Client: My target is a bacterial acyl-CoA thioesterase: MGIVYHANYLKWLEIGRTELLREMGIVYVELEATGYNLPLTEVCCHYLAPARYDDFILVETGIDYLKRASIKFNYTIWDEKKEKALVEGYSIHAFTNNKGKMVRAPKEVVEKIKEYM

My starting nanobody is: QVQLVESGGGSVQAGGSLRLSCAASGSISNFIAMAWFRQAPGKGREGVAVINMGTRYADAVKGRFTISQDNAKNTLYLQMNSLKPEDTAMYYCAAVFYFRKGATYWEPEGYRYWGQGTQVTVSS

Computed backbone of the complex, before any changes:
Amino acid sequence: MGIVYHANYLKWLEIGRTELLREMGIVYVELEATGYNLPLTEVCCHYLAPARYDDFILVETGIDYLKRASIKFNYTIWDEKKEKALVEGYSIHAFTNNKGKMVRAPKEVVEKIKEYM
Amino acid sequence: QVQLVESGGGSVQAGGSLRLSCAASGSISNFIAMAWFRQAPGKGREGVAVINMGTRYADAVKGRFTISQDNAKNTLYLQMNSLKPEDTAMYYCAAVFYFRKGATYWEPEGYRYWGQGTQVTVSS
């Protein structure tokens, strides 16, 4: 029985934040079409305990903060009974225009995120 | 946007077998969990089987039901053997990409995407 690769956790974090935003009505491809991007500027994963294939895990995703031109997501991956955190982490993303310049988060995006928070 | 469509339900006599299918409109490999739930008349939805990195089963179906998936066909299956009248219910396929705080894989509230259901009726 093998131990789960660290890269698998990063994939699950990305899927989690993408779907969290989609549930708020924020879709990456639509954001890009209106001239905005949300590139990753920082990611941190703290591997607290290993998971093995055939284990069960819960991937929790949330928003820590929204600043003028950035957003921070937080992540916790729990064991099956949600008694032990296996991974804790965060990612920070900047709002940029299509030329890569940092810009304010669009008003509509800010409003949607504030309704969630 | 994910769509799930169940099939394979029907009527069988006790002791019989059925295989349920749940076709997904997108890649099922990206879900953190997929599950079968069931709902008997007058009761709430209850978890039957869940697949994450491994599989888990409700006590009532252990040893009789097997959950599996075929990623190439984007399809989730439930093989149901040794069926009992108590297994009579509407069976639902469910899936989720991540869990909200407070959710568990055994509760309907933990799942974002649902099929329409397929009826299983087991006569004595």
């Amino acid at each position: 029985m093998g131990i789960v690769y660290h890269a698998n956790y990063l994939k699950w974090l990305e899927i989690g934040r993408t779907e969290l935003l989609r549930e708020m009505g924020i879709v990456y491809v639509e954001l890009e079409a209106t001239g905005y991007n949300l590139p990753l500027t920082e990611v941190c994963c703290h591997y607290l305990a290993p998971a093995r294939y055939d284990d069960f895990i819960l991937v929790e995703t949330g928003i820590d903060y929204l600043k003028r031109a950035s957003i921070k997501f937080n992540y916790t991956i729990w064991d099956e009974k949600k008694e032990k955190a296996l991974v804790e982490g965060y990612s920070i993303h900047a709002f940029t225009n299509n030329k890569g310049k940092m810009v304010r988060a669009p008003k509509e995006v800010v409003e949607k995120i504030k309704e969630y928070m | 946007q994910v769509q799930l469509v169940e099939s394979g339900g029907g009527s069988v006599q006790a002791g019989g077998s059925l295989r349920l299918s749940c076709a997904a409109s997108g890649s099922i490999s990206n879900f953190i969990a997929m599950a079968w739930f069931r709902q008997a008349p007058g009761k709430g939805r209850e978890g039957v089987a869940v697949i994450n990195m491994g599989t888990r089963y409700a006590d009532a179906v252990k040893g009789r039901f097997t959950i599996s998936q075929d990623n190439a066909k984007n399809t989730l299956y439930l093989q149901m053997n040794s069926l009992k009248p108590e297994d009579t219910a509407m069976y639902y396929c469910a899936a989720v990409f991540y869990f909200r705080k407070g959710a568990t894989y055994w509760e309907p509230e933990g799942y974002r995407y649902w099929g329409q259901g397929t009826q299983v009726t087991v006569s004595s």

Where does it sit?

Consultant: The structures and binding outcomes here are computed predictions, not measurements. The site joins a target helix bearing Trp12, Ile15, Glu19 and Glu23 to a loop and strand running from Tyr53 to Thr61, with Glu80 nearby. Numbering is sequential along each chain, not an antibody scheme.

Client: Does M53I+F97N+G102Y+Y105R make the binder stick better?

Consultant: No, predicted binding is far worse, with no reliable placement. In the parent sequence, binder Met53 lies against target Val4, Trp12, Asp55 and Ile57, binder Phe97 against Ile15 and Glu19, and binder Tyr105 against Phe56 and Glu80. Trading two rings for polar side chains may forfeit hydrophobic contact.

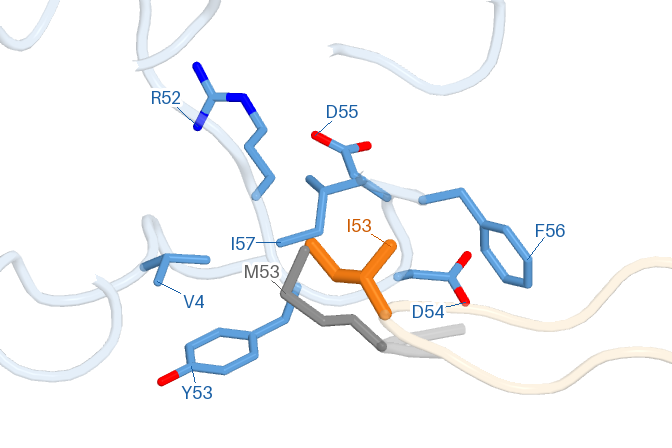
M53I laid onto the parent sequence's pose near target Val4, Asp55 and Ile57, with the old side chain gray, the new orange and the target blue. In every panel, a dashed line is a polar contact in that particular model; the description keeps to bonds found in a majority of the models.

Client: Does N52R+R56I+F99E+Y113H hurt binding?

Consultant: Yes, it is predicted to hurt badly, leaving the pose uncertain. Isoleucine cannot keep binder Arg56's salt bridge to target Glu80. Glutamate also puts a charge where binder Phe99 rests on target Leu58, probably a poor match.

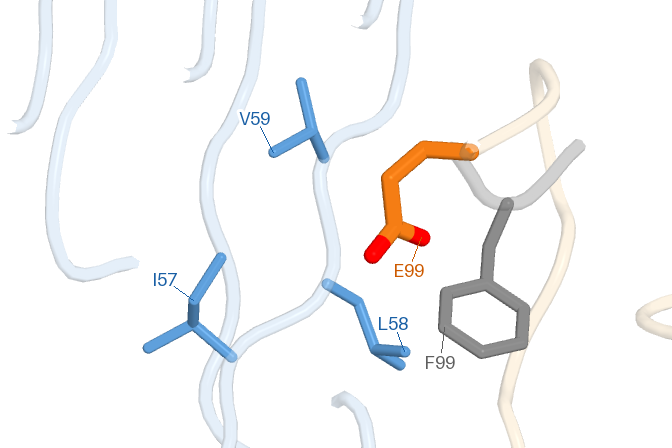
F99E beside target Ile57, Leu58 and Val59.

Client: Should V50L go into the affinity-maturation round?

Consultant: Optional; predicted binding seems unaffected, so the parent sequence stays. Either side chain at this CDR2 position touches target Phe56. Binder Tyr105 trades its hydrogen bond to target Glu80 for bonds to the Ile57 and Leu58 backbone, with no evident net benefit.

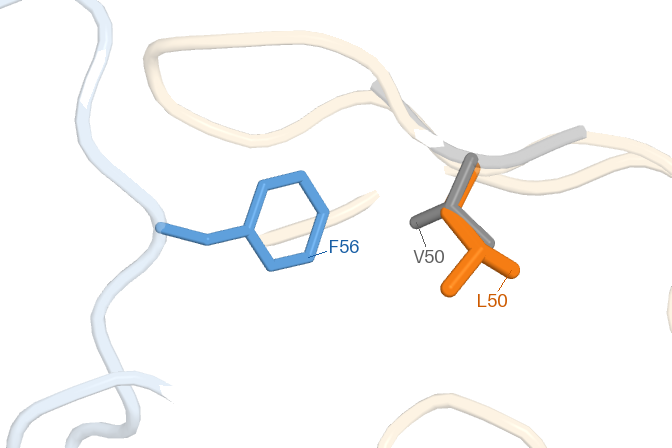
V50L beside target Phe56.

Client: What's G54N+R100S+K101R+Y105L likely to do to binding?

Consultant: Likely diminish it, by the prediction, which offers no dependable pose. Binder Gly54 and Lys101 only graze the target, so the likelier costs are binder Arg100's salt bridge to target Glu23 and binder Tyr105's hydrogen bond to target Glu80.

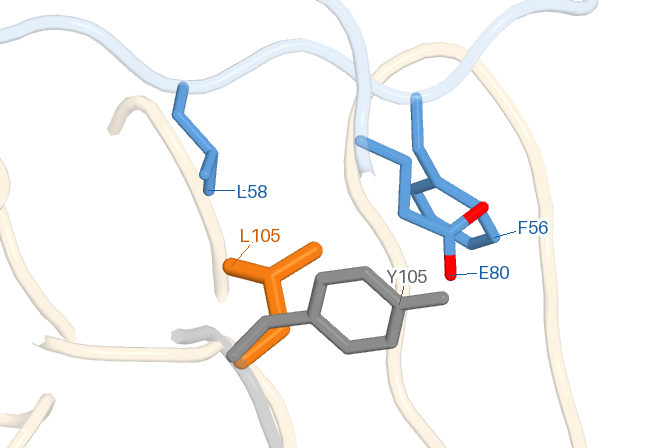
Y105L near target Phe56, Leu58 and Glu80.

Client: I'd value your view: does M53R make the binder stick better?

Consultant: No, predicted binding stays roughly where it was, and the mutation is not kept. Arginine loses methionine's contact with target Val4 but hydrogen-bonds to the target backbone at Arg52, Tyr53 and Asp55. This position apparently tolerates a polar side chain that can reach the loop.

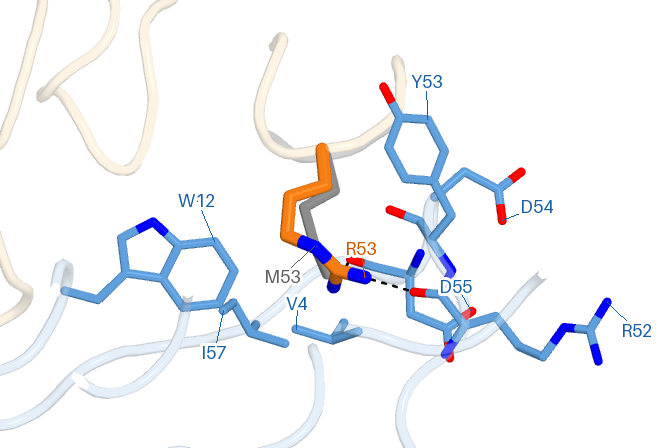
M53R among target Val4, Trp12, Arg52, Tyr53 and Asp55.

Client: Does R56H+K101V+Y105L+Y113F hurt binding?

Consultant: Yes, modelled binding suffers greatly, and no clear pose emerges. The mutations remove the binder's Arg56 charge and Tyr105 hydroxyl, both directed at target Glu80, and its Tyr113 hydroxyl, which bonds to target Glu19. Those acids may be left without partners.

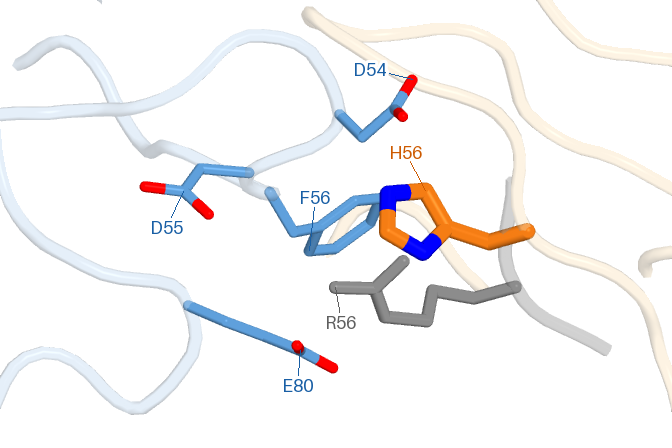
R56H near target Asp54, Asp55, Phe56 and Glu80.

Client: Should I32L+M53H+G54L+F97Y go into the maturation round?

Consultant: Yes; it seems to boost predicted binding, and this design becomes the parent sequence. Binder Leu54 rests on target Asp54 and Phe56, which glycine hardly reaches. Binder His53 leans on target Tyr53 and hydrogen-bonds to the backbone there and at Asp55. Binder Leu32 keeps target Trp12 and Val59 but loses Ile57, while binder Tyr97 retains the helix contacts.

Elsewhere, binder Phe99 adds a backbone bond to target Thr61, binder Tyr105 moves from target Glu80 to the Ile57 backbone, and binder Asn52 loses its bond there. Fuller coverage of the loop may explain the gain, but no single mutation can take the credit.

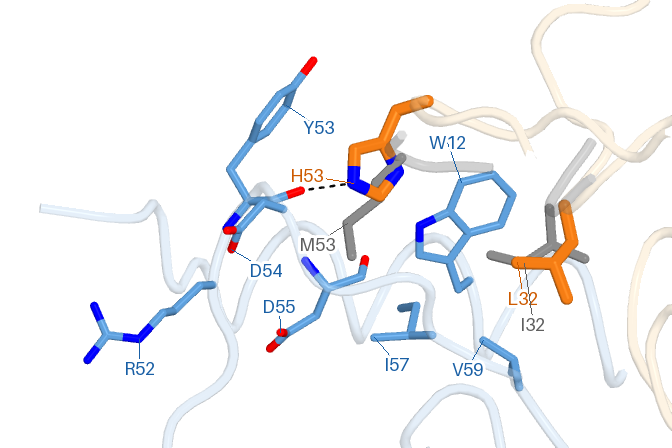
M53H and I32L with target Trp12, Tyr53, Asp55, Ile57 and Val59.

Client: What's Y98G+G102S+A103Q+Y105I likely to do?

Consultant: Likely diminish binding sharply; the prediction cannot place this design with confidence. Binder Tyr98 nestles among target Gly16, Glu19, Leu20, Glu23 and Thr61, hydrogen-bonding to Glu23, so glycine probably leaves a hole. Isoleucine also lacks the hydroxyl that binder Tyr105 can offer the target backbone.

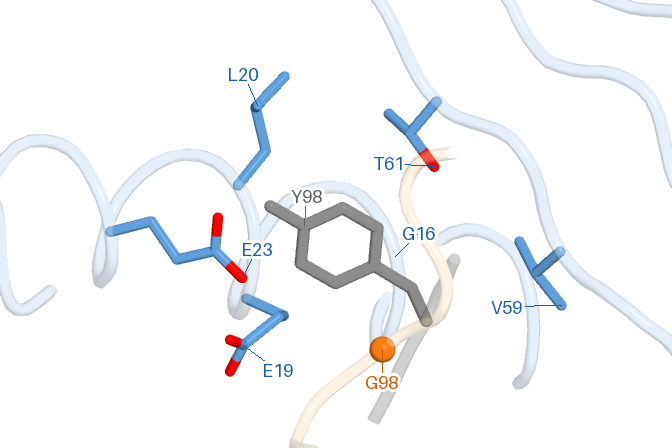
Y98G among target Gly16, Glu19, Leu20, Glu23 and Thr61.

Client: Does R56W+F99Y+K101A+T104S make the binder stick better?

Consultant: No, computed binding is much worse and the pose is unreliable. Tryptophan cannot form a salt bridge with target Glu80, and alanine probably gives up binder Lys101's contact with target Glu60. An added hydroxyl near target Leu58 might also fit poorly.

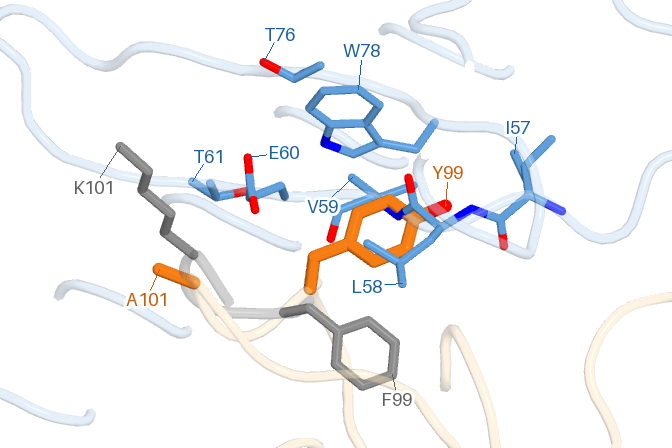
F99Y and K101A laid onto the parent sequence's pose near target Leu58, Val59, Glu60 and Thr61.

Client: Does S29R hurt binding?

Consultant: No, predicted binding is essentially unchanged, and serine stays. Binder Ser29 in CDR1 just brushes target Trp12, and arginine finds no lasting partner, suggesting a position outside the working interface.

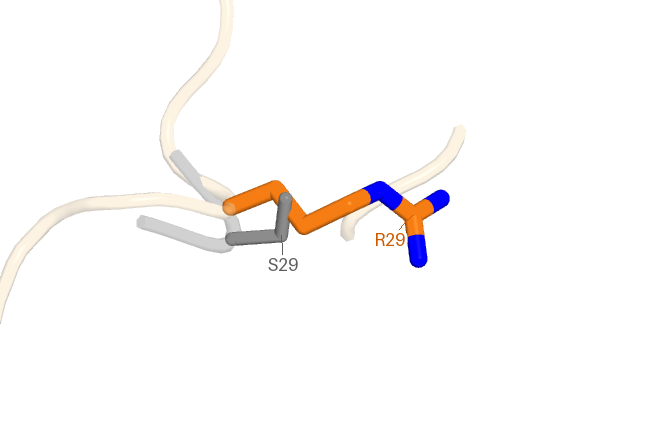
S29R, with no target residue close enough to draw.

Client: Should S29G+F31N+L54F+Y105S go into the maturation round?

Consultant: No; it seems to undermine predicted binding severely, with no trustworthy pose. Binder Ser29 and Phe31 scarcely meet the target. However, binder Leu54 and Tyr105 both contact target Phe56, so enlarging one and shrinking the other may spoil that fit.

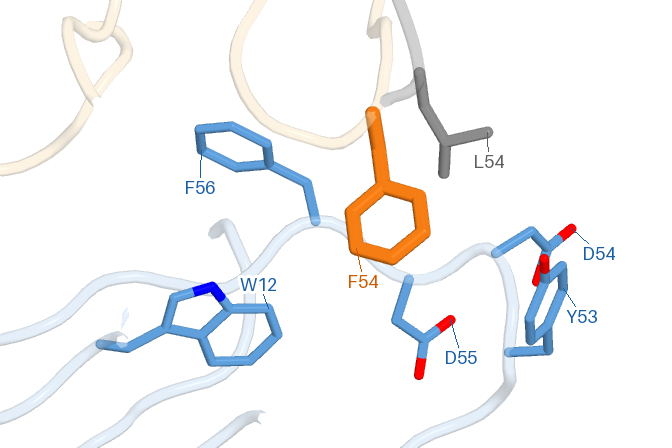
L54F near target Tyr53, Asp54, Asp55 and Phe56.

Client: What's A103G likely to do to binding?

Consultant: Likely enhance it, the prediction says, so it joins the parent sequence. The contacts don't explain this: both residues only skim target Leu58 and Lys82. Glycine might let CDR3 adopt a more comfortable backbone shape.

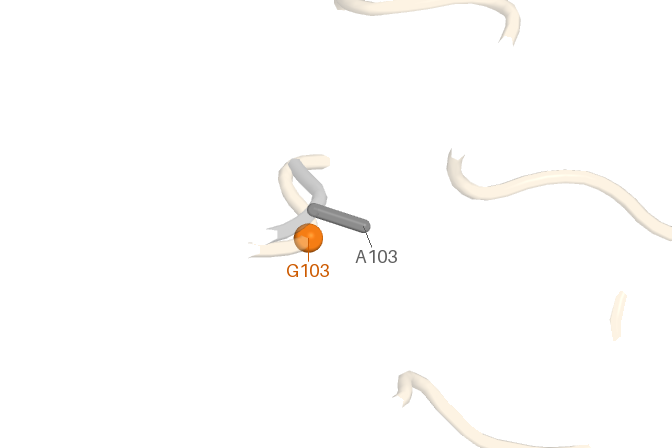
A103G, with no target residue near enough to show.

Client: Does L32F+L54T+Y97N+F99Y make the binder stick better?

Consultant: No, expected binding is far worse, and its placement is uncertain. Phenylalanine may crowd binder Leu32's space against target Trp12 and Val59. Threonine and asparagine offer less hydrophobic surface to target Phe56 and Ile15, respectively.

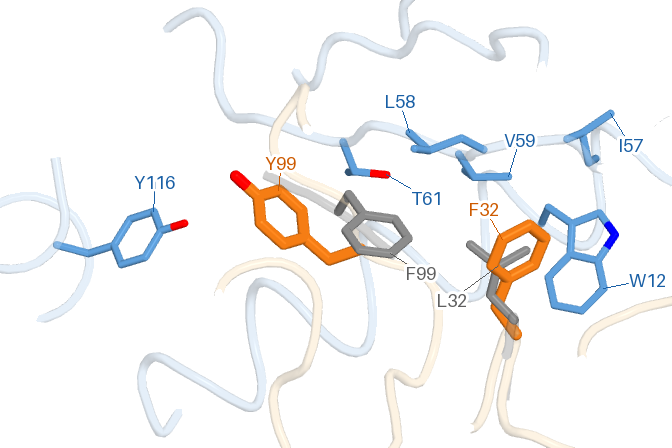
F99Y and L32F laid onto the parent sequence's pose near target Trp12, Leu58, Val59 and Thr61.

Client: Does V50L hurt binding in the current parent sequence?

Consultant: No, it is predicted to help, and it is carried forward. Leucine touches target Phe56 just as valine does, so contacts alone don't explain the gain. Since the same mutation is neutral in the starting design, its extra bulk may pay off only alongside the mutations adopted since.

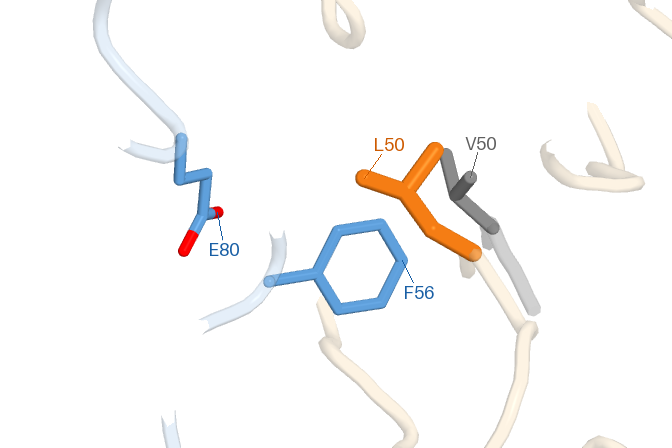
V50L with target Phe56 and Glu80.

Client: Should I51M+R56K+F99H+Y113K go into the maturation round?

Consultant: No; it seems to undermine predicted binding greatly. Binder Lys56 keeps the salt bridge to target Glu80, and binder His99 keeps the backbone bonds, though it is a more polar neighbour for target Leu58. Binder Lys113 loses tyrosine's bond to target Glu19. Binder Gly103 also loses a backbone bond to target Lys82, and binder Arg112 its close fit against target Glu23. These losses may add up.

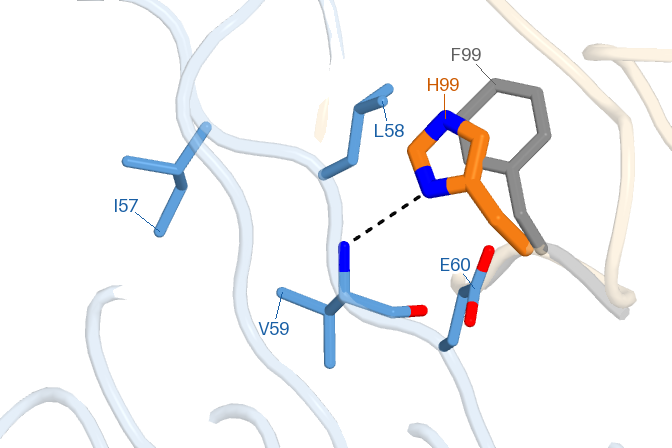
F99H beside target Ile57, Leu58, Val59 and Glu60.

Client: What's L32I+N52R+Y98F+Y113L likely to do?

Consultant: Likely diminish binding a great deal, as modelled. Binder Ile32 and Phe98 keep their neighbours, binder Arg52 adds contact with target Ile57, and binder His53 gains a bond to the target Asp55 backbone. But removing the two tyrosines costs hydrogen bonds to target Glu23 and Glu19, suggesting that shape alone does not satisfy this acidic helix.

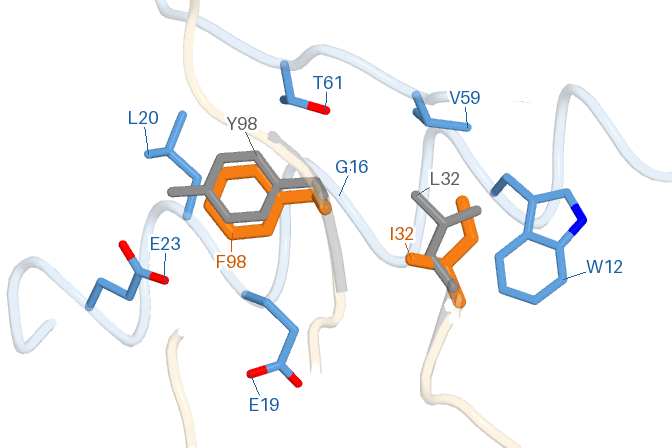
Y98F and L32I with target Trp12, Glu19, Leu20, Glu23 and Val59.

Client: Which design is best overall?

Consultant: The one carrying I32L+V50L+M53H+G54L+F97Y+A103G, predicted to bind far better than the start, with a confidently modelled interface: QVQLVESGGGSVQAGGSLRLSCAASGSISNFLAMAWFRQAPGKGREGVALINHLTRYADAVKGRFTISQDNAKNTLYLQMNSLKPEDTAMYYCAAVYYFRKGGTYWEPEGYRYWGQGTQVTVSS

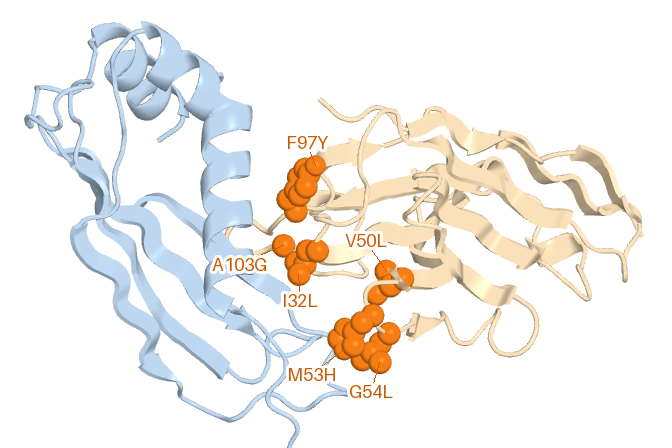
The whole final complex, target pale blue and binder pale orange, with side chains that differ from the start as orange spheres.

Client: So what does this target want from a binder?

Consultant: The predictions favor hydrophobic contact bordered by partners for the target's acids. Around target Phe56, that means binder Leu50, Leu54 and Tyr105, with Arg56 also reaching target Glu80. Binder Leu32 covers target Trp12 and Val59, while binder Phe99 lies on target Leu58 and pairs its backbone with Val59 and Thr61.

Along the helix, they favor an aromatic ring at binder position 97, tyrosines at 98 and 113 to hydrogen-bond with target Glu23 and Glu19, and binder Arg100 and Arg112 to counter Glu23's charge. Binder position 53 accepts a side chain that bonds to the target loop's backbone, and 103 does better as glycine than alanine.

They argue against stripping the rings or hydroxyls from binder Tyr98, Tyr105 and Tyr113, making Phe99 more polar, putting asparagine at 97, or replacing Arg56. Those warnings all come from designs with several mutations, so each position's share remains an inference.